A nanobody against a gammaproteobacterial helix-turn-helix protein

The surface covered by this nanobody was largely helical, a patch of leucines and alanines mixed with polar and basic side chains and bordered by loops. It belongs to a helix-turn-helix domain-containing protein from Gammaproteobacteria. All structures and outcomes described here are a structural model's predictions, plausible but untested by experiment.

Target sequence: MNVRESSLIAYDTLKTADLGRQEKQVLAGVALLIRTGQHTDGWVSRRQIAQLTGLETSTVAARTNSLIAAHRLVESEELTPCPVTGRNVHKVGLPASGGRAAA

Starting nanobody: QVQLQESGGGLVQPGGSLRLSCIASGRTDSIIVMGWFRQVPGKERTFVSGIFLANDYPYYVNSVKGRFTISRDRAKNTVYLQMNSLKPEDTAVYYCAAQLDVSAPFYWGQGTQVTVSS

Residues are numbered sequentially along each chain, not by an antibody scheme. At the start, the binder's CDR2 lay across the target's Arg21, Gln25 and Leu52 to Gly54 and reached Gln38. Framework Phe47 rested on the target's Leu32 and Thr36, while CDR1 and CDR3 met around its Ala28. This design served as the first lead.

The first candidate had valine in place of Ala54 in CDR2, and its binding probably deteriorated sharply. Valine touched the target's Arg21 and Gln25 just as alanine had, but the binder's neighbouring Asn55 lost its hydrogen bond to Gln25. The branched side chain may have disturbed the loop without finding new surface.

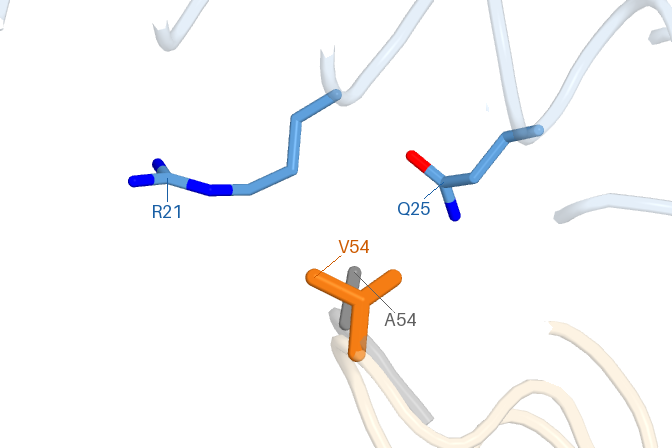
Valine in place of Ala54 beside the target's Arg21 and Gln25, with the old side chain gray, the new one orange and target residues blue. Throughout, dashed lines are the polar contacts of just the one model drawn; the description keeps to bonds found in a majority of the models.

When the binder carried phenylalanine in place of Gln99 in CDR3, its predicted affinity rose. Glutamine had made no steady contact, whereas the ring settled on the target's Ala28 and Ala31, whose small side chains presumably left a nonpolar surface for it to cover. The binder's Phe37 and Phe106 also gained contacts, and its Val102 backbone bonded to the target's Arg35, although Ile32 left the target's Lys24. This candidate became the current lead.

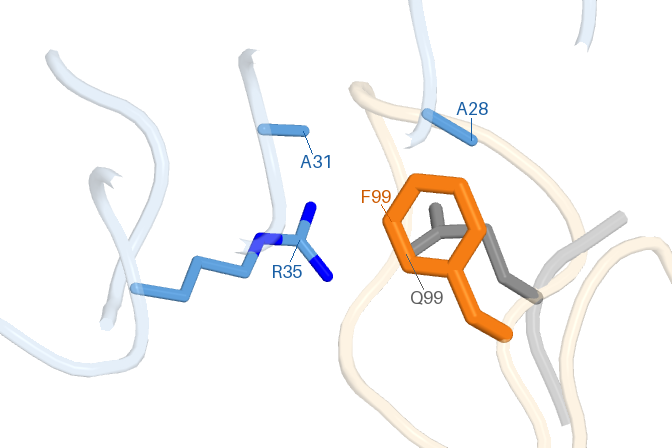
Phenylalanine in place of Gln99, with the target's Ala28, Ala31 and Arg35.

Relative to the current lead, tyrosine in place of Phe52 in CDR2 made the modelled interaction much weaker. Tyrosine kept phenylalanine's contacts with the target's Gln25, Leu52 and Thr53 and added hydrogen bonds to the backbone of Gln25 and Gly29. However, the binder's Asn55 lost its bond to the Thr53 backbone, so accommodating the hydroxyl may have cost more than it returned.

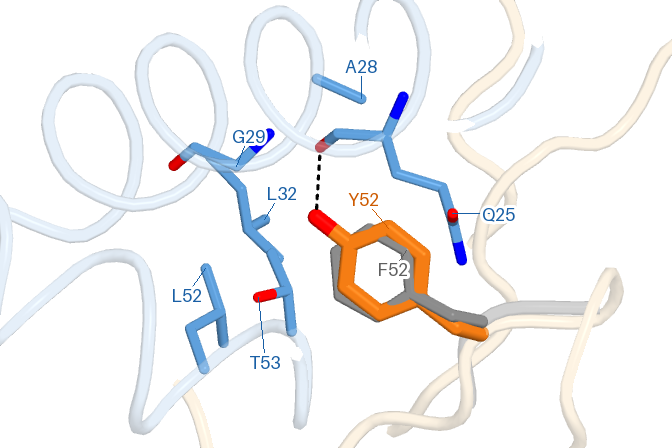
Tyrosine in place of Phe52, with the target's Gln25, Gly29, Leu52 and Thr53.

With glutamate in place of Tyr57 in CDR2, binding probably fell steeply. In the current lead, tyrosine hydrogen-bonded to the backbone of the target's Gln51 and lay against Leu52, Thr53 and Gly54. Glutamate, which cannot donate a hydrogen bond when charged, kept only the last two contacts. The binder's backbone bonds from CDR3 to the target's Arg35 also disappeared.

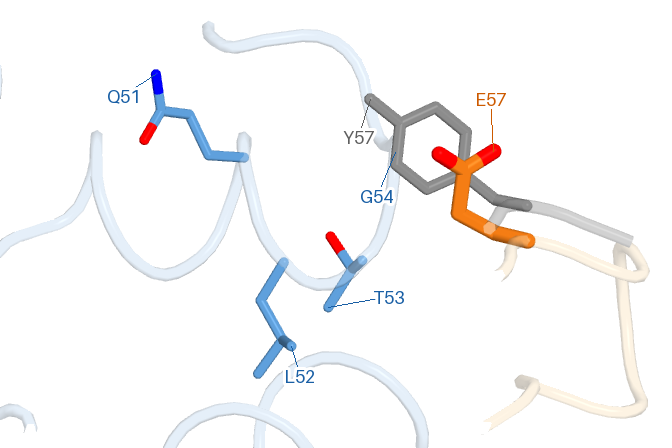
Glutamate in place of Tyr57, with the target's Gln51 to Gly54.

Given tryptophan in place of Phe106 in CDR3, the binder gained predicted affinity. Phenylalanine had touched the target's Leu32 and Arg35, while tryptophan touched only Leu32, perhaps covering it more fully. The binder's Ile32 now reached the target's Lys24 and Gln25, and its Phe37 moved from Thr36 to Arg35, but its Val102 lost both Ala31 and the bond to Arg35. These trades did not clearly explain the gain. The new current lead carried both Phe99 and Trp106.

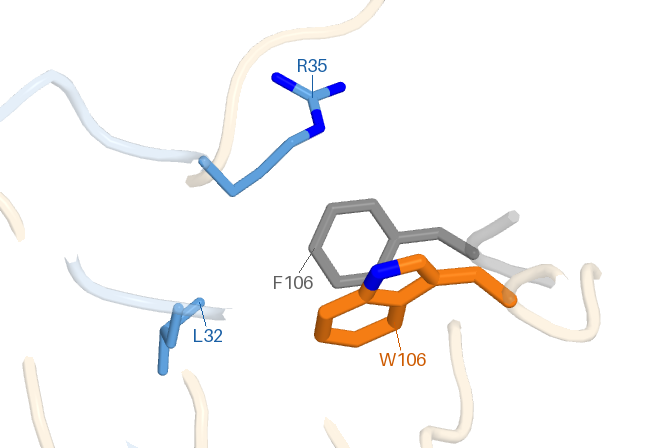
Tryptophan in place of Phe106, with the target's Leu32 and Arg35.

Against that lead, aspartate in place of Asn55 in CDR2 weakened the computed interaction. Asparagine had hydrogen-bonded to the target's Gln25 and to the Thr53 backbone, and aspartate kept only the former. The amide's donor group was probably what was missed. The binder's Tyr57 also lost its bond to the target's Gln51.

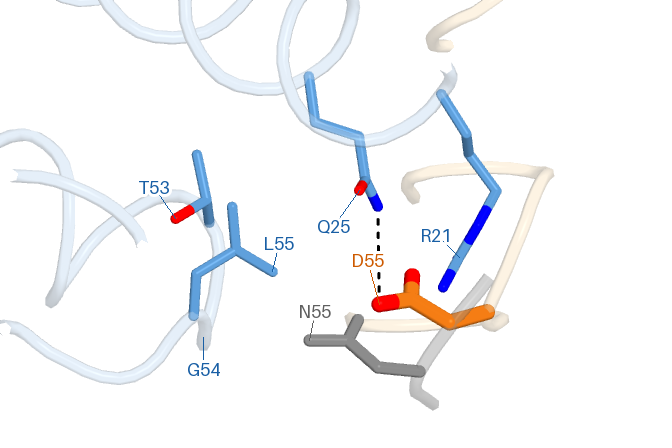
Aspartate in place of Asn55, with the target's Gln25 and Thr53.

For the candidate with isoleucine in place of Phe52, predicted binding deteriorated badly. Isoleucine still touched the target's Gln25 but exchanged Leu52 and Thr53 for Ala28 and Leu32. The whole pose shifted, and the binder's Asn55 lost its bond to Gln25. Hydrophobicity alone apparently could not replace the flat ring.

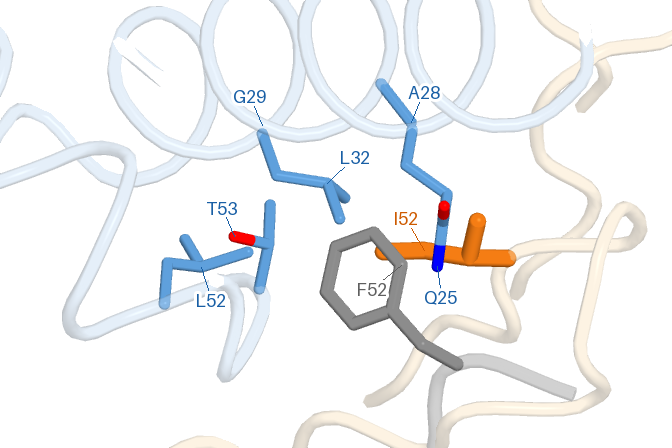
Isoleucine in place of Phe52, with the target's Gln25, Ala28, Leu32, Leu52 and Thr53.

When valine in place of Ala54 was tried on the current lead, predicted affinity fell. Both side chains touched only the target's Arg21, but with valine the binder's Ile32 lost the target's Gln25 and its Tyr57 lost the bond to Gln51. As before, the extra bulk seemed to unsettle other contacts.

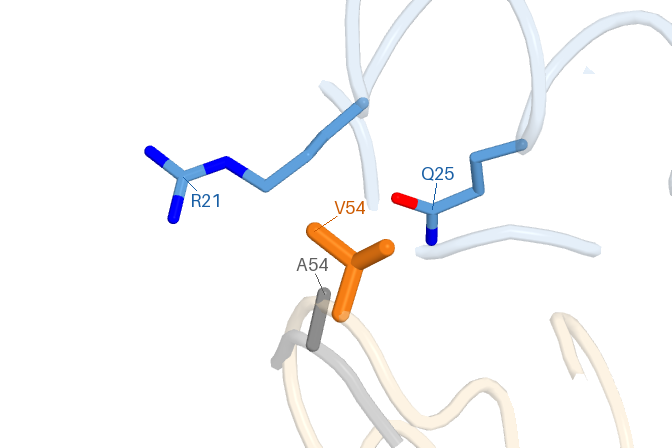
Valine in place of Ala54, with the target's Arg21 and Gln25.

Tyrosine in place of Phe52, also revisited on this lead, made the predicted interaction far weaker. Phenylalanine had sat against the target's Gln25, Leu52 and Thr53, but with tyrosine the model could not place the binder reliably, leaving no contacts to interpret.

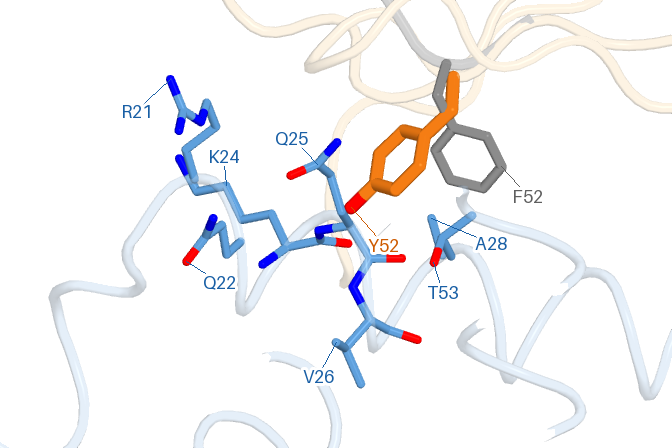
Tyrosine in place of Phe52, laid onto the earlier design's pose, with the target's Gln25, Ala28 and Thr53.

With arginine in place of Tyr57, binding probably stayed about the same. Arginine gave up the target's Leu52, and the binder's Asn55 lost its bond to Gln25. Yet the long side chain still covered Thr53 and Gly54 and bonded to the Gln51 backbone, suggesting that reach and a donor group mattered more than a ring. The current lead was retained.

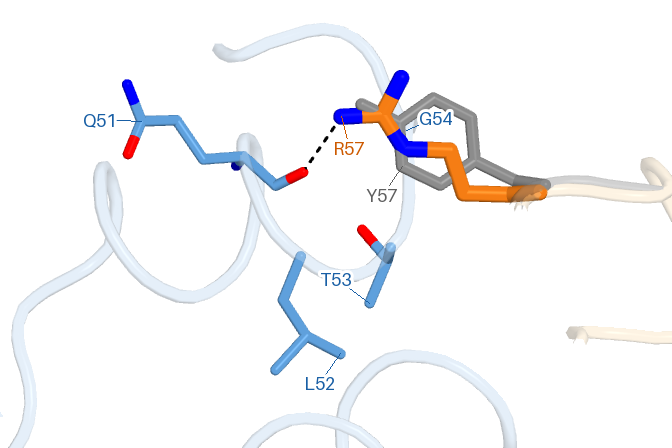
Arginine in place of Tyr57, with the target's Gln51 to Gly54.

When the binder carried histidine in place of Phe52, its expected affinity dropped sharply. No dependable pose emerged. The smaller, more polar ring may have been a poor substitute against the target's Gln25, Leu52 and Thr53.

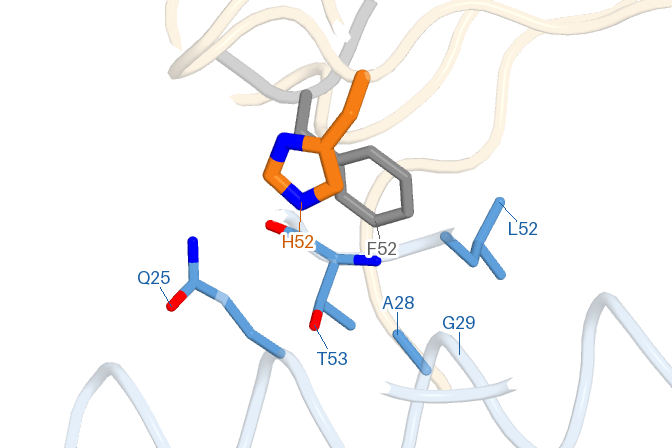
Histidine in place of Phe52, with the target's Gln25, Leu52 and Thr53.

Compared with the current lead, aspartate in place of Tyr59 in CDR2 made the modelled interaction weaker. Aspartate still touched the target's Leu52 but lost tyrosine's hydrogen bond to Gln38, probably for lack of reach. New contacts from the binder's Trp106 and Trp108 to the target's Arg35 did not compensate.

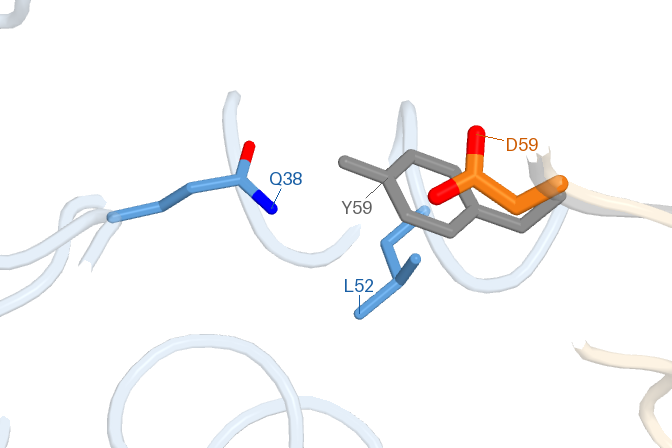
Aspartate in place of Tyr59, with the target's Gln38 and Leu52.

For the candidate with valine in place of Tyr57, binding probably deteriorated. Like arginine, valine kept the target's Thr53 and Gly54, gave up Leu52, and cost the binder's Asn55 its bond to Gln25. Unlike arginine, it made no bond to the Gln51 backbone, which points to that bond as the difference.

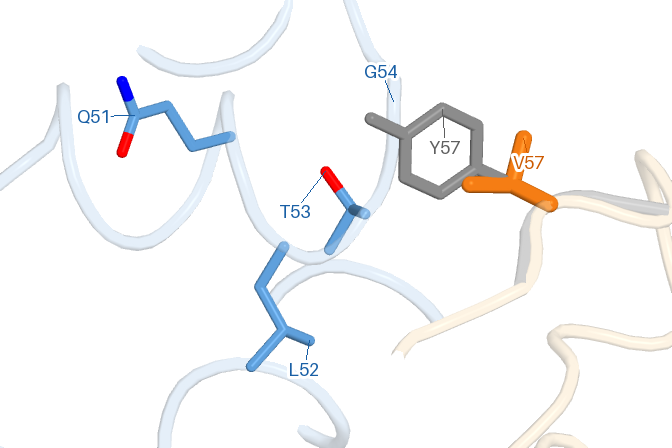
Valine in place of Tyr57, with the target's Gln51 to Gly54.

Given arginine in place of Phe99, the binder lost much of its predicted affinity, and its position on the target became uncertain. A charged group was presumably ill suited to the target's Ala28 and Ala31, which the ring had covered.

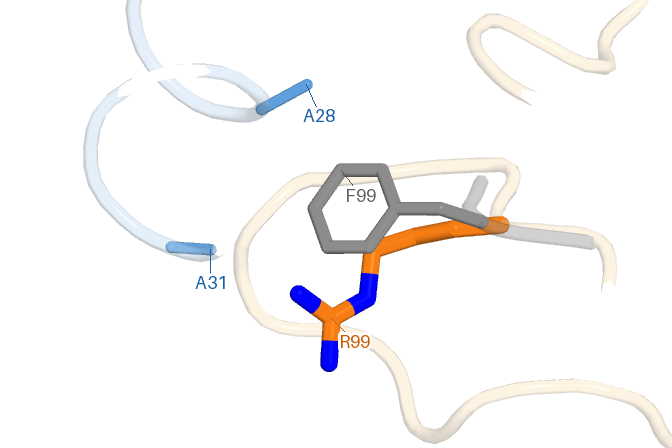
Arginine in place of Phe99, laid onto the earlier design's pose, with the target's Ala28 and Ala31.

Relative to the current lead, methionine in place of Phe52 greatly weakened the computed interaction. Methionine kept the target's Gln25 and Thr53 and picked up Ala28, but lost Leu52. A flexible chain seemed unable to fill the site as phenylalanine had.

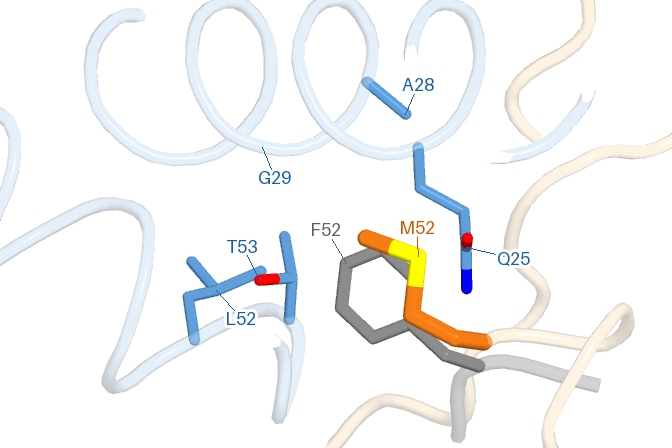
Methionine in place of Phe52, with the target's Gln25, Ala28, Leu52 and Thr53.

With tryptophan in place of Tyr57, binding probably persisted essentially unchanged. Tryptophan no longer packed against the target's Leu52, but it covered Thr53 and Gly54 and hydrogen-bonded to the backbone of Gln51 and Leu52. This again fitted a need for a long donor, and the current lead stood.

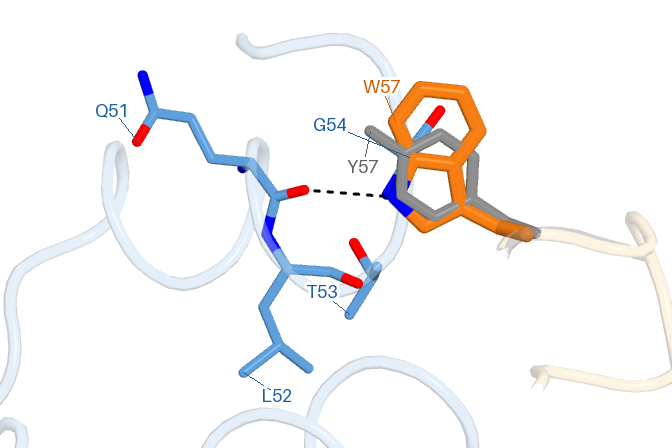
Tryptophan in place of Tyr57, with the target's Gln51 to Gly54.

When the binder carried leucine in place of Asn55, its predicted affinity fell a long way. Leucine formed neither of asparagine's hydrogen bonds and only grazed the target's Gln25 and Thr53 to Leu55, while the binder's Phe52 traded Gln25 for Ala28. Losing both bonds plausibly explains why this mutation cost more than aspartate.

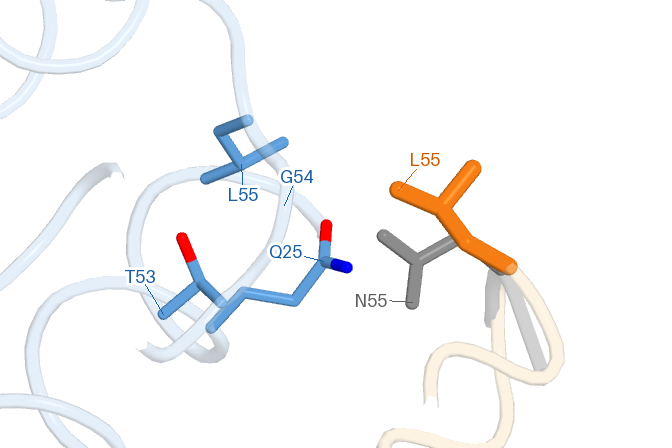
Leucine in place of the binder's Asn55, with the target's Gln25, Thr53, Gly54 and Leu55.

The best design overall therefore had phenylalanine in place of Gln99 and tryptophan in place of Phe106. It was predicted to bind far better than the starting nanobody, with a confidently modelled interface that included a salt bridge from the binder's Asp101 to the target's Arg72.

Final nanobody: QVQLQESGGGLVQPGGSLRLSCIASGRTDSIIVMGWFRQVPGKERTFVSGIFLANDYPYYVNSVKGRFTISRDRAKNTVYLQMNSLKPEDTAVYYCAAFLDVSAPWYWGQGTQVTVSS

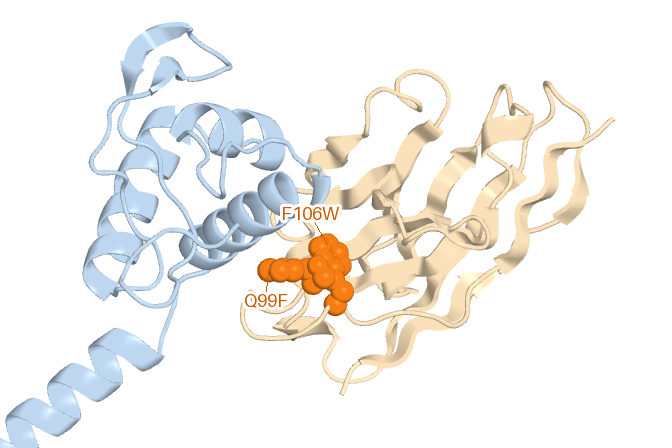
The final complex, with the target pale blue, the binder pale orange and the side chains that differ from the start as orange spheres.

For this target, the predictions favored large aromatic side chains in CDR3, with Phe99 over the target's Ala28 and Ala31 and Trp106 on its Leu32. In CDR2 they favored Phe52 against the target's Gln25, Leu52 and Thr53, a small residue at 54, and the Asn55 amide bridging Gln25 and the Thr53 backbone. Binder position 57 accepted tyrosine, arginine or tryptophan, all long donors able to reach the target's Gln51 backbone, while Tyr59 supplied the bond to its Gln38. The predictions argued against acidic residues at binder positions 55, 57 and 59, valine at 54 or 57, leucine at 55, arginine at 99, and every replacement tried for Phe52, even one that added hydrogen bonds.